# Side-chain replacements in an antibody Fv against Repressor

The starting design was an antibody Fv seated against a largely helical face of its target, a protein called Repressor, of which the sequence here may be one domain. Every structure and outcome below was predicted, and none was measured.

Target: MFSQNLKYLREKKGMEQLDLAKALGRKSASSISEWEKGKYTPKMKTLNEISKLFNVNIDDLMTKDLSSDQNPETIAAHLDYSDLTEEEQKEVENFIDYIRNRRK

Starting design: VH: EVKLQESGGGLVQPGGSLKLSCATSGFTVSDYAMYWVRQTPEKRLEWVAYIMPLEGSTYYPDTVKGRFTISRDNAKNTLYLQMSRLKSEDTAMYYCARDRGLYGMDYWGQGTTVTVSS VL: DIVLTQSPSSLSASLGDTITITCHASQNVHQWLSWYQQKPGNIPKLLIYKASNLQTGVPSRFSGSGSGTGFTLTISSLQPEDIATYYCQQDWGRSLTFGGGTKLEIK

Backbone model:
């Protein structure tokens, strides 16, 4: 997923590969091109910089399709908890965690 | 706790200059994309400057390109907007905002008013 | 430039109503549309990000939908505190643009 997500995030920001290279303190786009082709994954230091640059956590960057509209967080984000007890709020949060993790 | 507070607005004649500041706390300013957004007297919201995290590439709409400069001082955790050759169309409330990347601009400052009139 | 066109520009509704505000983008912005609320005298507040995701602390009577060029903000069970101007905003590409706003009044 990383290679697809990197290209998508770069395009979302209207960046050419050289623009992304410069944003990461690099002189050329060659590493960007290889990462987007899926030839190799950058080291953790560079992943952390990419994570900061786009404000996306590394786990999502590596494992989720960031171009996808599907988001089980919508259930939790749309719920109004003001009338629920603390225990009921925990139960809702646990169900949301279950949905997020149930991909078989 | 995330806070943003703008300052430096005021009354200025056309052709004049102002430098706006946005004091931030509760986060490292260089870790986020930061925006200056203005709200005109007609209540329209307009982006006027943007600085990327890390190396800090800057971007501007054509309406202000060459006249406005966004910058930051990481040691002071402060964002700036240098405005030059001001026009009456630049009259607005100026906000700084933190861009949370995929999750929108989640924190805005209180704004500082810039009035450009003869 | 990606132009966002909001409809209606103003709206008057009763407490308890459900209302819908639309935002049309001149180009495909995928899911990268946000909604902001600005109450009179206040700063803008993020309501919805990524078309349909509710920001933390926002009541569930607010919802968003759409993708591509057509987007909708729905407010159900209108409350007095919902008096505000609502803005859509996109950030696909290098420019960030806002809609013209929809002023909501409660009669």
């Amino acid at each position: 997923m990383f290679s697809q997500n990197l290209k998508y995030l770069r395009e979302k920001k209207g960046m050419e590969q050289l623009d992304l290279a410069k944003a990461l303190g690099r002189k050329s786009a060659s590493s960007i091109s290889e990462w987007e082709k899926g030839k190799y994954t950058p080291k953790m230091k560079t992943l952390n910089e990419i994570s900061k640059l786009f404000n996306v956590n590394i786990d999502d960057l590596m494992t989720k399709d960031l171009s996808s509209d599907q988001n089980p967080e919508t259930i939790a984000a749309h719920l109004d908890y003001s009338d629920l007890t603390e225990e009921e709020q925990k139960e809702v949060e646990n169900f949301i965690d279950y949905i997020r993790n149930r991909r078989k | 706790e995330v806070k943003l507070q703008e300052s430096g607005g005021g009354l200025v004649q056309p052709g004049g200059s102002l430098k706006l500041s946005c004091a931030t706390s509760g986060f490292t300013v260089s870790d986020y994309a930061m925006y200056w957004v203005r709200q005109t007297p007609e209540k329209r919201l307009e982006w006027v400057a943007y600085i990327m995290p890390l190396e800090g590439s800057t971007y501007y709409p054509d309406t202000v390109k060459g006249r406005f400069t966004i910058s930051r001082d990481n040691a002071k955790n402060t964002l700036y907007l240098q405005m030059s050759r001001l026009k009456s169309e630049d009259t607005a409330m100026y906000y700084c905002a933190r861009d949370r990347g995929l999750y929108g601009m989640d924190y805005w400052g209180q704004g500082t008013t810039v009035t450009v009139s003869s | 430039d990606i132009v966002l066109t909001q409809s209606p520009s103003s709206l008057s509704a009763s407490l308890g109503d459900t209302i819908t505000i639309t935002c049309h983008a001149s180009q495909n912005v995928h899911q990268w549309l946000s909604w902001y609320q600005q109450k009179p005298g206040n700063i803008p507040k993020l309501l919805i990000y990524k078309a349909s995701n509710l920001q933390t602390g926002v009541p569930s009577r607010f919802s968003g939908s759409g993708s591509g060029t057509g987007f909708t903000l729905t407010i159900s069970s209108l409350q007095p505190e919902d008096i505000a101007t609502y803005y859509c905003q996109q950030d696909w590409g290098r420019s960030l643009t806002f809609g013209g706003g929809t002023k909501l009044e409660i009669k």

Numbering is sequential along each chain. Binder residues carry the label VH or VL, and all others belong to the target.

Much of the interface gathered around Lys12. VL Asp91 formed a salt bridge with it, VL Gly93 hydrogen-bonded to its backbone, and VL Trp32, VL Trp92 and VH Leu102 lay against it. Nearby, VH Asp99 paired with Lys13 and VL Arg94 with Asp19. At a second patch, VH Asp31 paired with Lys52, while CDR-H2 covered Glu49, Lys52 and Leu53.

Each step was made from the best design so far, the parent, and compared with it.

## Tyrosine at VH 102

The first step put tyrosine in place of VH Leu102, which nestled among Leu9, Lys12, Val56 and Leu66. The variant ranked worse and was dropped. It had no reliable pose, but this mostly hydrophobic hollow may have been ill suited to a larger, hydroxyl-bearing ring.

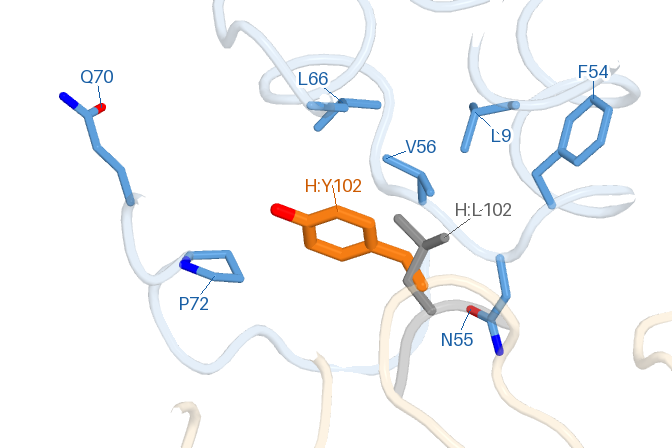
Tyrosine (orange) in place of VH Leu102 (gray), with target residues including Leu9, Val56 and Leu66 in blue. Here and below, any dashes link polar atoms that lie close in one sampled model; the text counts only contacts that most of the models share.

## Leucine at VL 94

Leucine went in place of VL Arg94, which paired with Asp19 and hydrogen-bonded to the Gly14 backbone. This was predicted to be strongly deleterious, and the parent stayed. The binding mode became uncertain, plausibly because leucine could supply neither polar interaction.

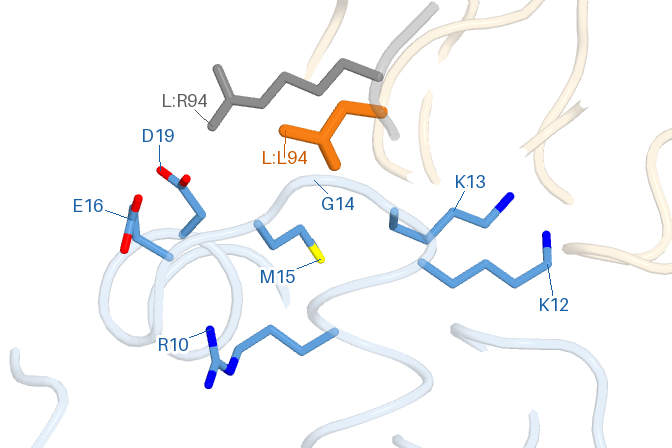
Leucine in place of VL Arg94, overlaid on the parent's pose near Gly14 and Asp19.

## Histidine at VH 59

Next came histidine in place of VH Tyr59, a CDR-H2 residue that grazed Met15. The replacement was predicted to be neutral and was not kept. Histidine made no lasting contact, VH Met52 reached Lys13, and VH Glu55 left Gly25. The tyrosine had apparently contributed little.

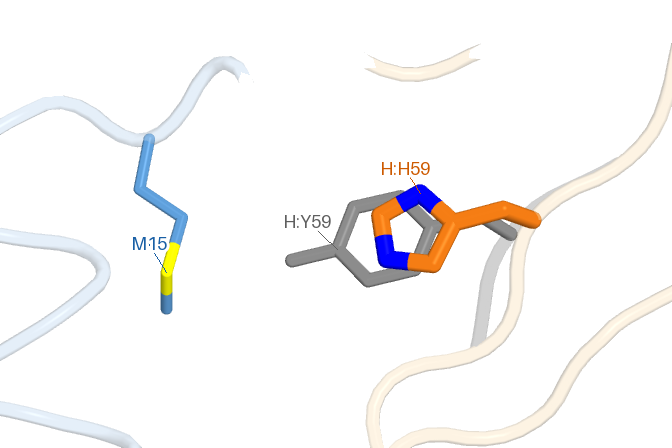
Histidine in place of VH Tyr59, shown with Met15.

## Threonine at VH 50, asparagine at VH 99

Threonine went in place of VH Tyr50, which brushed Lys13, and asparagine in place of VH Asp99, that lysine's salt-bridge partner. The pair ranked level with the parent and was set aside. Neither new residue held a contact, and VL Gln31 lost its backbone bond with Leu66. However, VL Asp91 picked up Lys13, perhaps compensating.

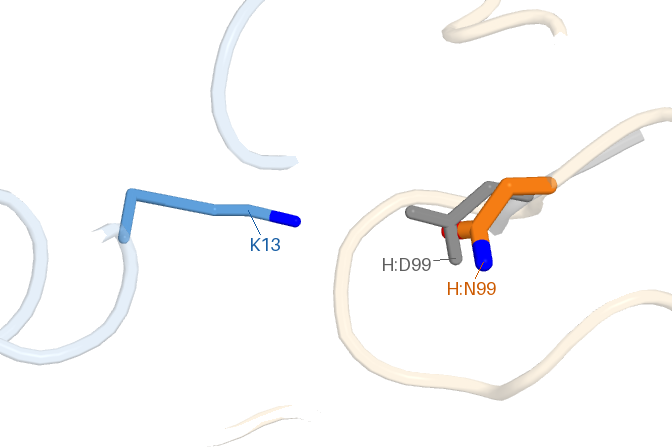
Asparagine in place of VH Asp99, shown with Lys13.

## Lysine at VH 100, aspartate at VH 103

In CDR-H3, lysine went in place of VH Arg100 and aspartate in place of VH Tyr103. Both originals skimmed Asn55, and the tyrosine also Asp60. By the model, this variant was less likely to bind, and it was dropped. Its placement was unresolved; repulsion from Asp60 was one possible cause, though either replacement could have contributed.

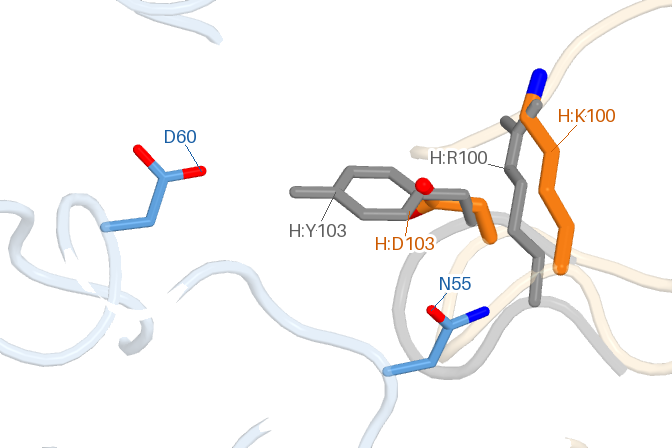
Lysine in place of VH Arg100 and aspartate in place of VH Tyr103, with Asn55 and Asp60.

## Threonine at VL 91

This step put threonine in place of VL Asp91, the CDR-L3 partner of Lys12. It scored far below the parent, which remained. No dependable pose emerged, suggesting that a lysine surrounded by hydrophobic side chains needed its countercharge.

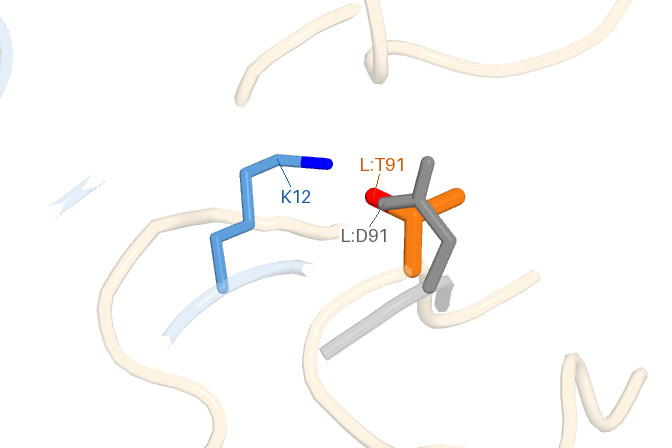
Threonine in place of VL Asp91, overlaid on the parent's pose beside Lys12.

## Tyrosine at VL 32, asparagine at VL 91

Tyrosine went in place of VL Trp32, which hydrogen-bonded to Tyr8 and leaned on it and Lys12, alongside asparagine in place of the salt-bridging VL Asp91. The combination was expected to reduce affinity sharply and was discarded. It could not be placed with confidence. Losing the charge may again have been costly, although the smaller ring could also have mattered.

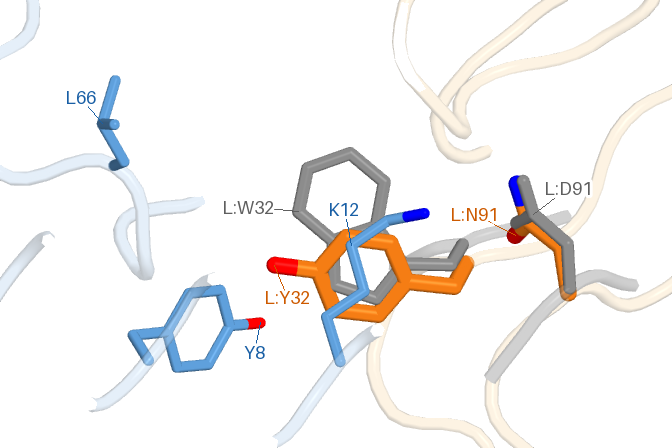
Tyrosine in place of VL Trp32 and asparagine in place of VL Asp91, overlaid on the parent's pose near Tyr8 and Lys12.

## Arginine at VH 55, tyrosine at VL 91

Arginine went in place of VH Glu55, which rested on Ala23 and Gly25, and tyrosine in place of VL Asp91, opposite Lys12. The variant ranked far worse, leaving the parent unchanged. Its pose was unreliable and the two effects inseparable, but the result fitted the other losses of VL Asp91.

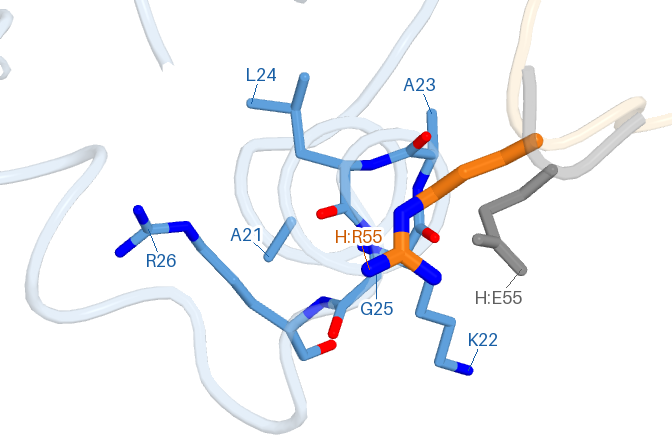
Arginine in place of VH Glu55, overlaid on the parent's pose near Ala23 and Gly25.

## Serine at VL 53, glutamate at VL 95

Serine went in place of VL Asn53 and glutamate in place of VL Ser95, neither of which had steadily touched the target. Together they were predicted to be beneficial, giving a new parent. The serine only grazed Asn71 and the glutamate made no stable contact, while VH Tyr35 and VH Met52 engaged Lys13. The direct contacts did not explain the gain.

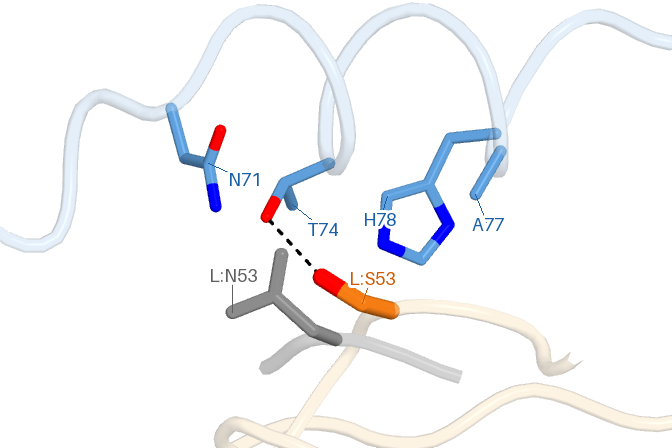
Serine in place of VL Asn53, with Asn71 and Thr74.

## Arginine at VH 55

Arginine in place of VH Glu55, against Ala23 and Gly25, now came alone. It scored above the parent and was carried forward. Arginine formed a salt bridge with Glu49, hydrogen-bonded to the Ala23 backbone and lay along Leu24 and Gly25. Elsewhere, VH Tyr50 took over the Lys13 hydrogen bond from VH Tyr35, and VH Met52 shifted from Lys13 to Met15.

A long, positive side chain probably suited the neighbourhood of Glu49 better than an acid did. This also pointed to VL Tyr91 as the likely liability in the earlier pair.

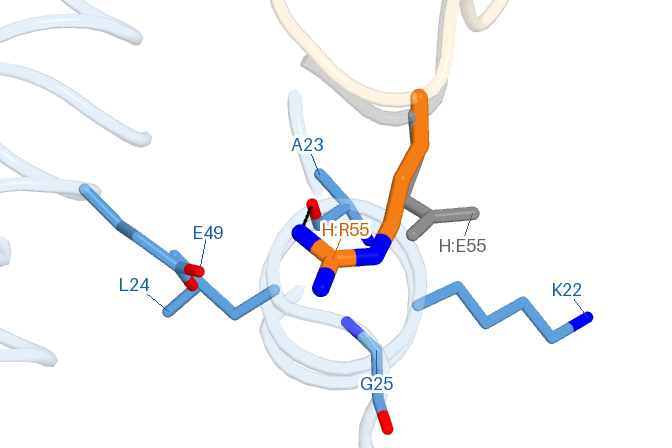
Arginine in place of VH Glu55, with Ala23, Leu24, Gly25 and Glu49.

## Aspartate at VH 53, isoleucine at VH 59

Aspartate went in place of VH Pro53, which pressed against Lys52 and Leu53, and isoleucine in place of VH Tyr59, at the edge of Met15. The model made this variant much less likely to bind, and it was dropped. No clear pose was found. A charge beside Leu53, or a loop loosened by losing proline, might explain this, but neither replacement was isolated.

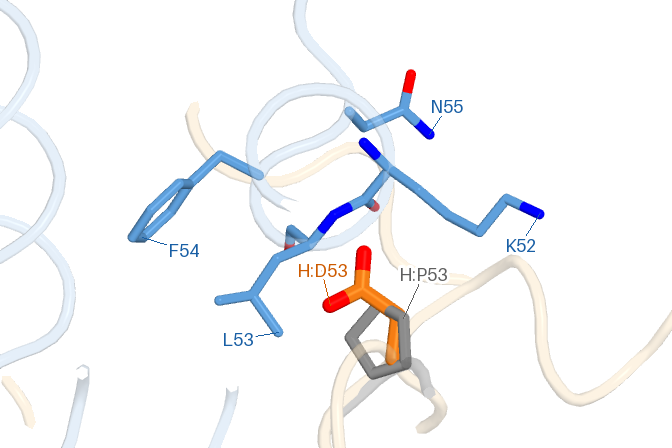
Aspartate in place of VH Pro53, overlaid on the parent's pose near Lys52 and Leu53.

## Asparagine at VH 50, tryptophan at VH 55

This step put asparagine in place of VH Tyr50, now hydrogen-bonded to Lys13, and tryptophan in place of VH Arg55, the partner of Glu49. It ranked worse and was not kept. Tryptophan covered Ala23 through Gly25 and bonded to the Leu24 backbone, while asparagine held no contact. The lost salt bridge, the lost Lys13 bond, or both may have been responsible.

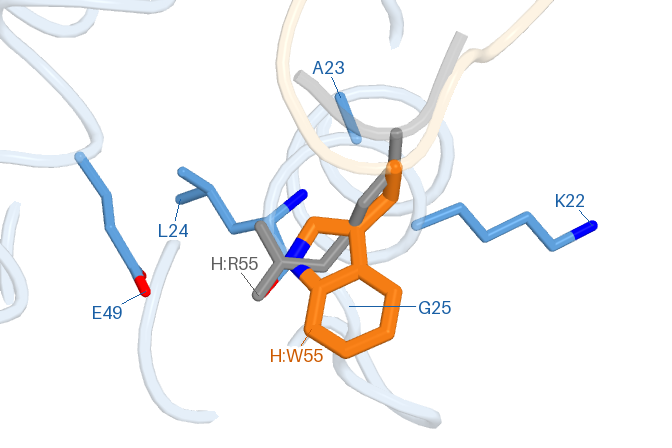
Tryptophan in place of VH Arg55, with Ala23, Leu24, Gly25 and Glu49.

## Isoleucine at VH 103

Isoleucine went in place of VH Tyr103, which lightly touched Asn55 and Asp60. The replacement was predicted to be deleterious, so tyrosine stayed. Isoleucine found no steady partner. VL Gln31 gained a bond to Tyr8, but VH lost contacts with Lys13, Met15 and Lys52, hinting that the ring had helped position neighbouring loops.

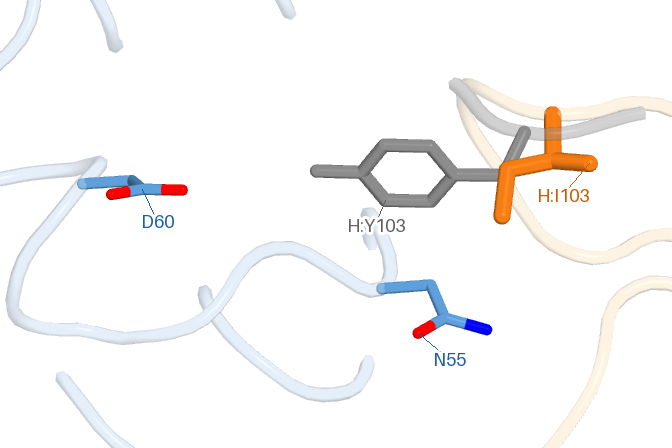
Isoleucine in place of VH Tyr103, with Asn55 and Asp60.

## Lysine at VL 30

In CDR-L1, lysine went in place of VL His30, which brushed Tyr8. This was expected to enhance affinity, and the variant became the parent. Lysine touched Tyr8 just as lightly, so the contacts left the gain unexplained.

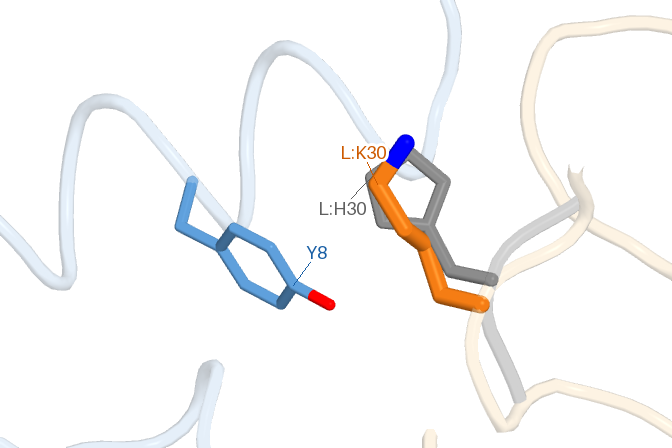
Lysine in place of VL His30, beside Tyr8.

## Phenylalanine at VL 56

Phenylalanine went in place of VL Thr56, which lay against the target's terminal Lys104. The variant scored about level with the parent and was set aside. The ring met Tyr81, Val92, Glu93 and Ile96, outside the main site, where added contact apparently offered little.

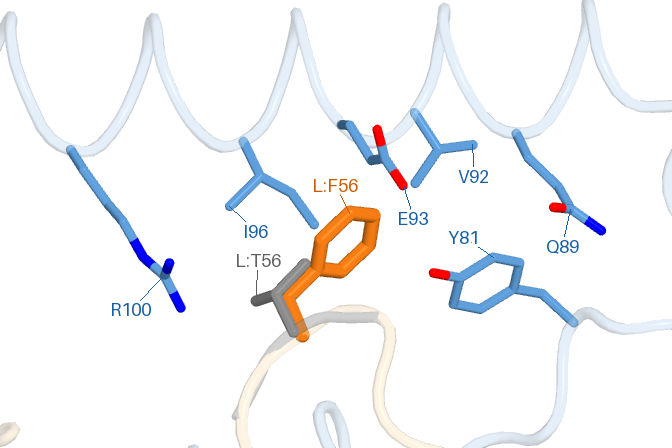
Phenylalanine in place of VL Thr56 near Tyr81, Val92 and Ile96, with the parent overlaid on the new pose.

## Lysine at VH 55, glutamate at VH 102

Lysine went in place of VH Arg55, which linked Glu49 and Ala23, and glutamate in place of VH Leu102, seated among Leu9, Lys12 and Val56. The pair ranked far worse and was discarded. Its pose was uncertain. Burying an acid among hydrophobic residues seemed a likely cost, though lysine may also have imitated arginine poorly.

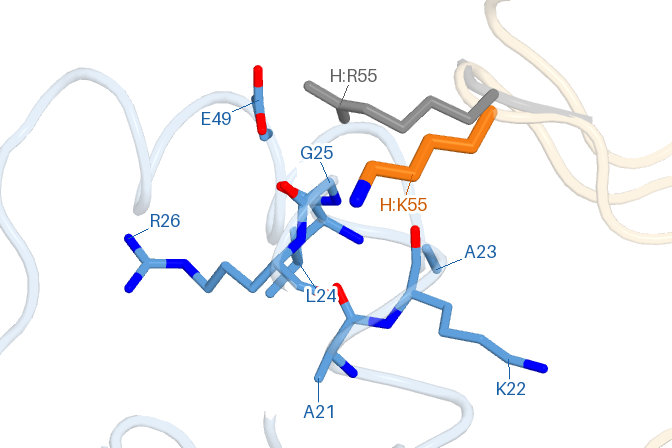
Lysine in place of VH Arg55, overlaid on the parent's pose near Ala23 and Glu49.

## Threonine at VH 53, proline at VH 102

Threonine went in place of VH Pro53, against Lys52 and Leu53, and proline in place of VH Leu102, in its hollow by Leu9. This was predicted to be strongly deleterious, and the parent stayed. Threonine traded packing for a bond to the Lys52 backbone, while proline touched Asn55 and Val56 but missed Leu9 and Lys12. VL Asp91 lost a backbone bond to Lys12, although VL Gln31 gained a bond to Tyr8. Poorer packing at either site could have been responsible.

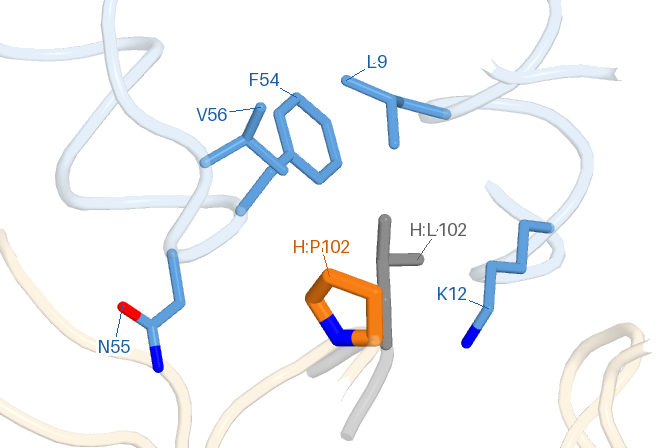
Proline in place of VH Leu102, with Leu9, Lys12, Asn55 and Val56.

## Tryptophan at VH 59, tyrosine at VL 52

Tryptophan went in place of VH Tyr59, which skimmed Met15 and Asp19, and tyrosine in place of VL Ser52, which hydrogen-bonded to Thr74. The variant ranked better, and both replacements were kept. Tryptophan settled onto Met15, while tyrosine lay against Asn71 and bonded to the backbones of Gln70 and Asn71. The larger side chains plausibly closed gaps at the rim, though their separate contributions were unknown.

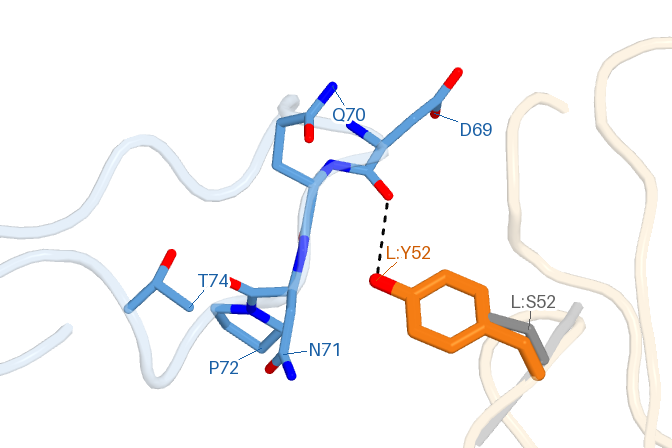
Tyrosine in place of VL Ser52, with Gln70, Asn71 and Thr74.

## The combined replacements

That variant was the best overall, ranking far better than the start, with a confidently predicted interface. It carried VH Arg55, VH Trp59, VL Lys30, VL Tyr52, VL Ser53 and VL Glu95.

Final design: VH: EVKLQESGGGLVQPGGSLKLSCATSGFTVSDYAMYWVRQTPEKRLEWVAYIMPLRGSTWYPDTVKGRFTISRDNAKNTLYLQMSRLKSEDTAMYYCARDRGLYGMDYWGQGTTVTVSS VL: DIVLTQSPSSLSASLGDTITITCHASQNVKQWLSWYQQKPGNIPKLLIYKAYSLQTGVPSRFSGSGSGTGFTLTISSLQPEDIATYYCQQDWGRELTFGGGTKLEIK

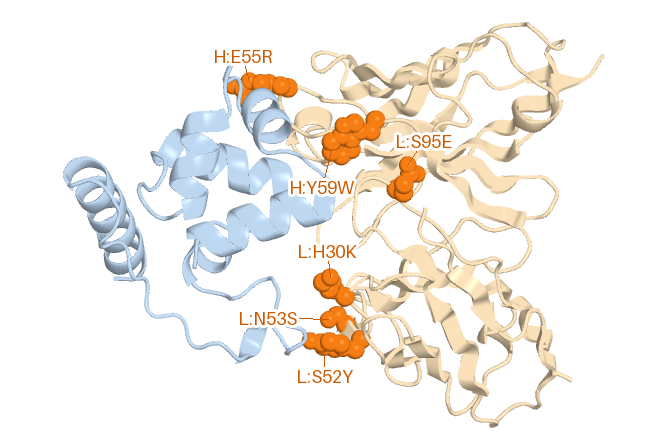
The final complex, with the target pale blue, the binder pale orange and side chains differing from the start as orange spheres.

At the core, the predictions favored a binder that enclosed Lys12, with an acid at VL 91, flanking tryptophans at VL 32 and VL 92, and leucine at VH 102 reaching Leu9 and Val56. They also favored arginines at VL 94 and VH 55, each combining a salt bridge with a backbone hydrogen bond. Tyrosine was preferred at VH 103 despite its light contact. Proline at VH 53 and large aromatics at VH 59 and VL 52 had support only from paired replacements.

The predictions argued against removing the charge at VL 91 or VL 94, and against tyrosine, and probably an acid or proline, at VH 102. They favored leaving that core intact and adding complementary charge and packing around its rim.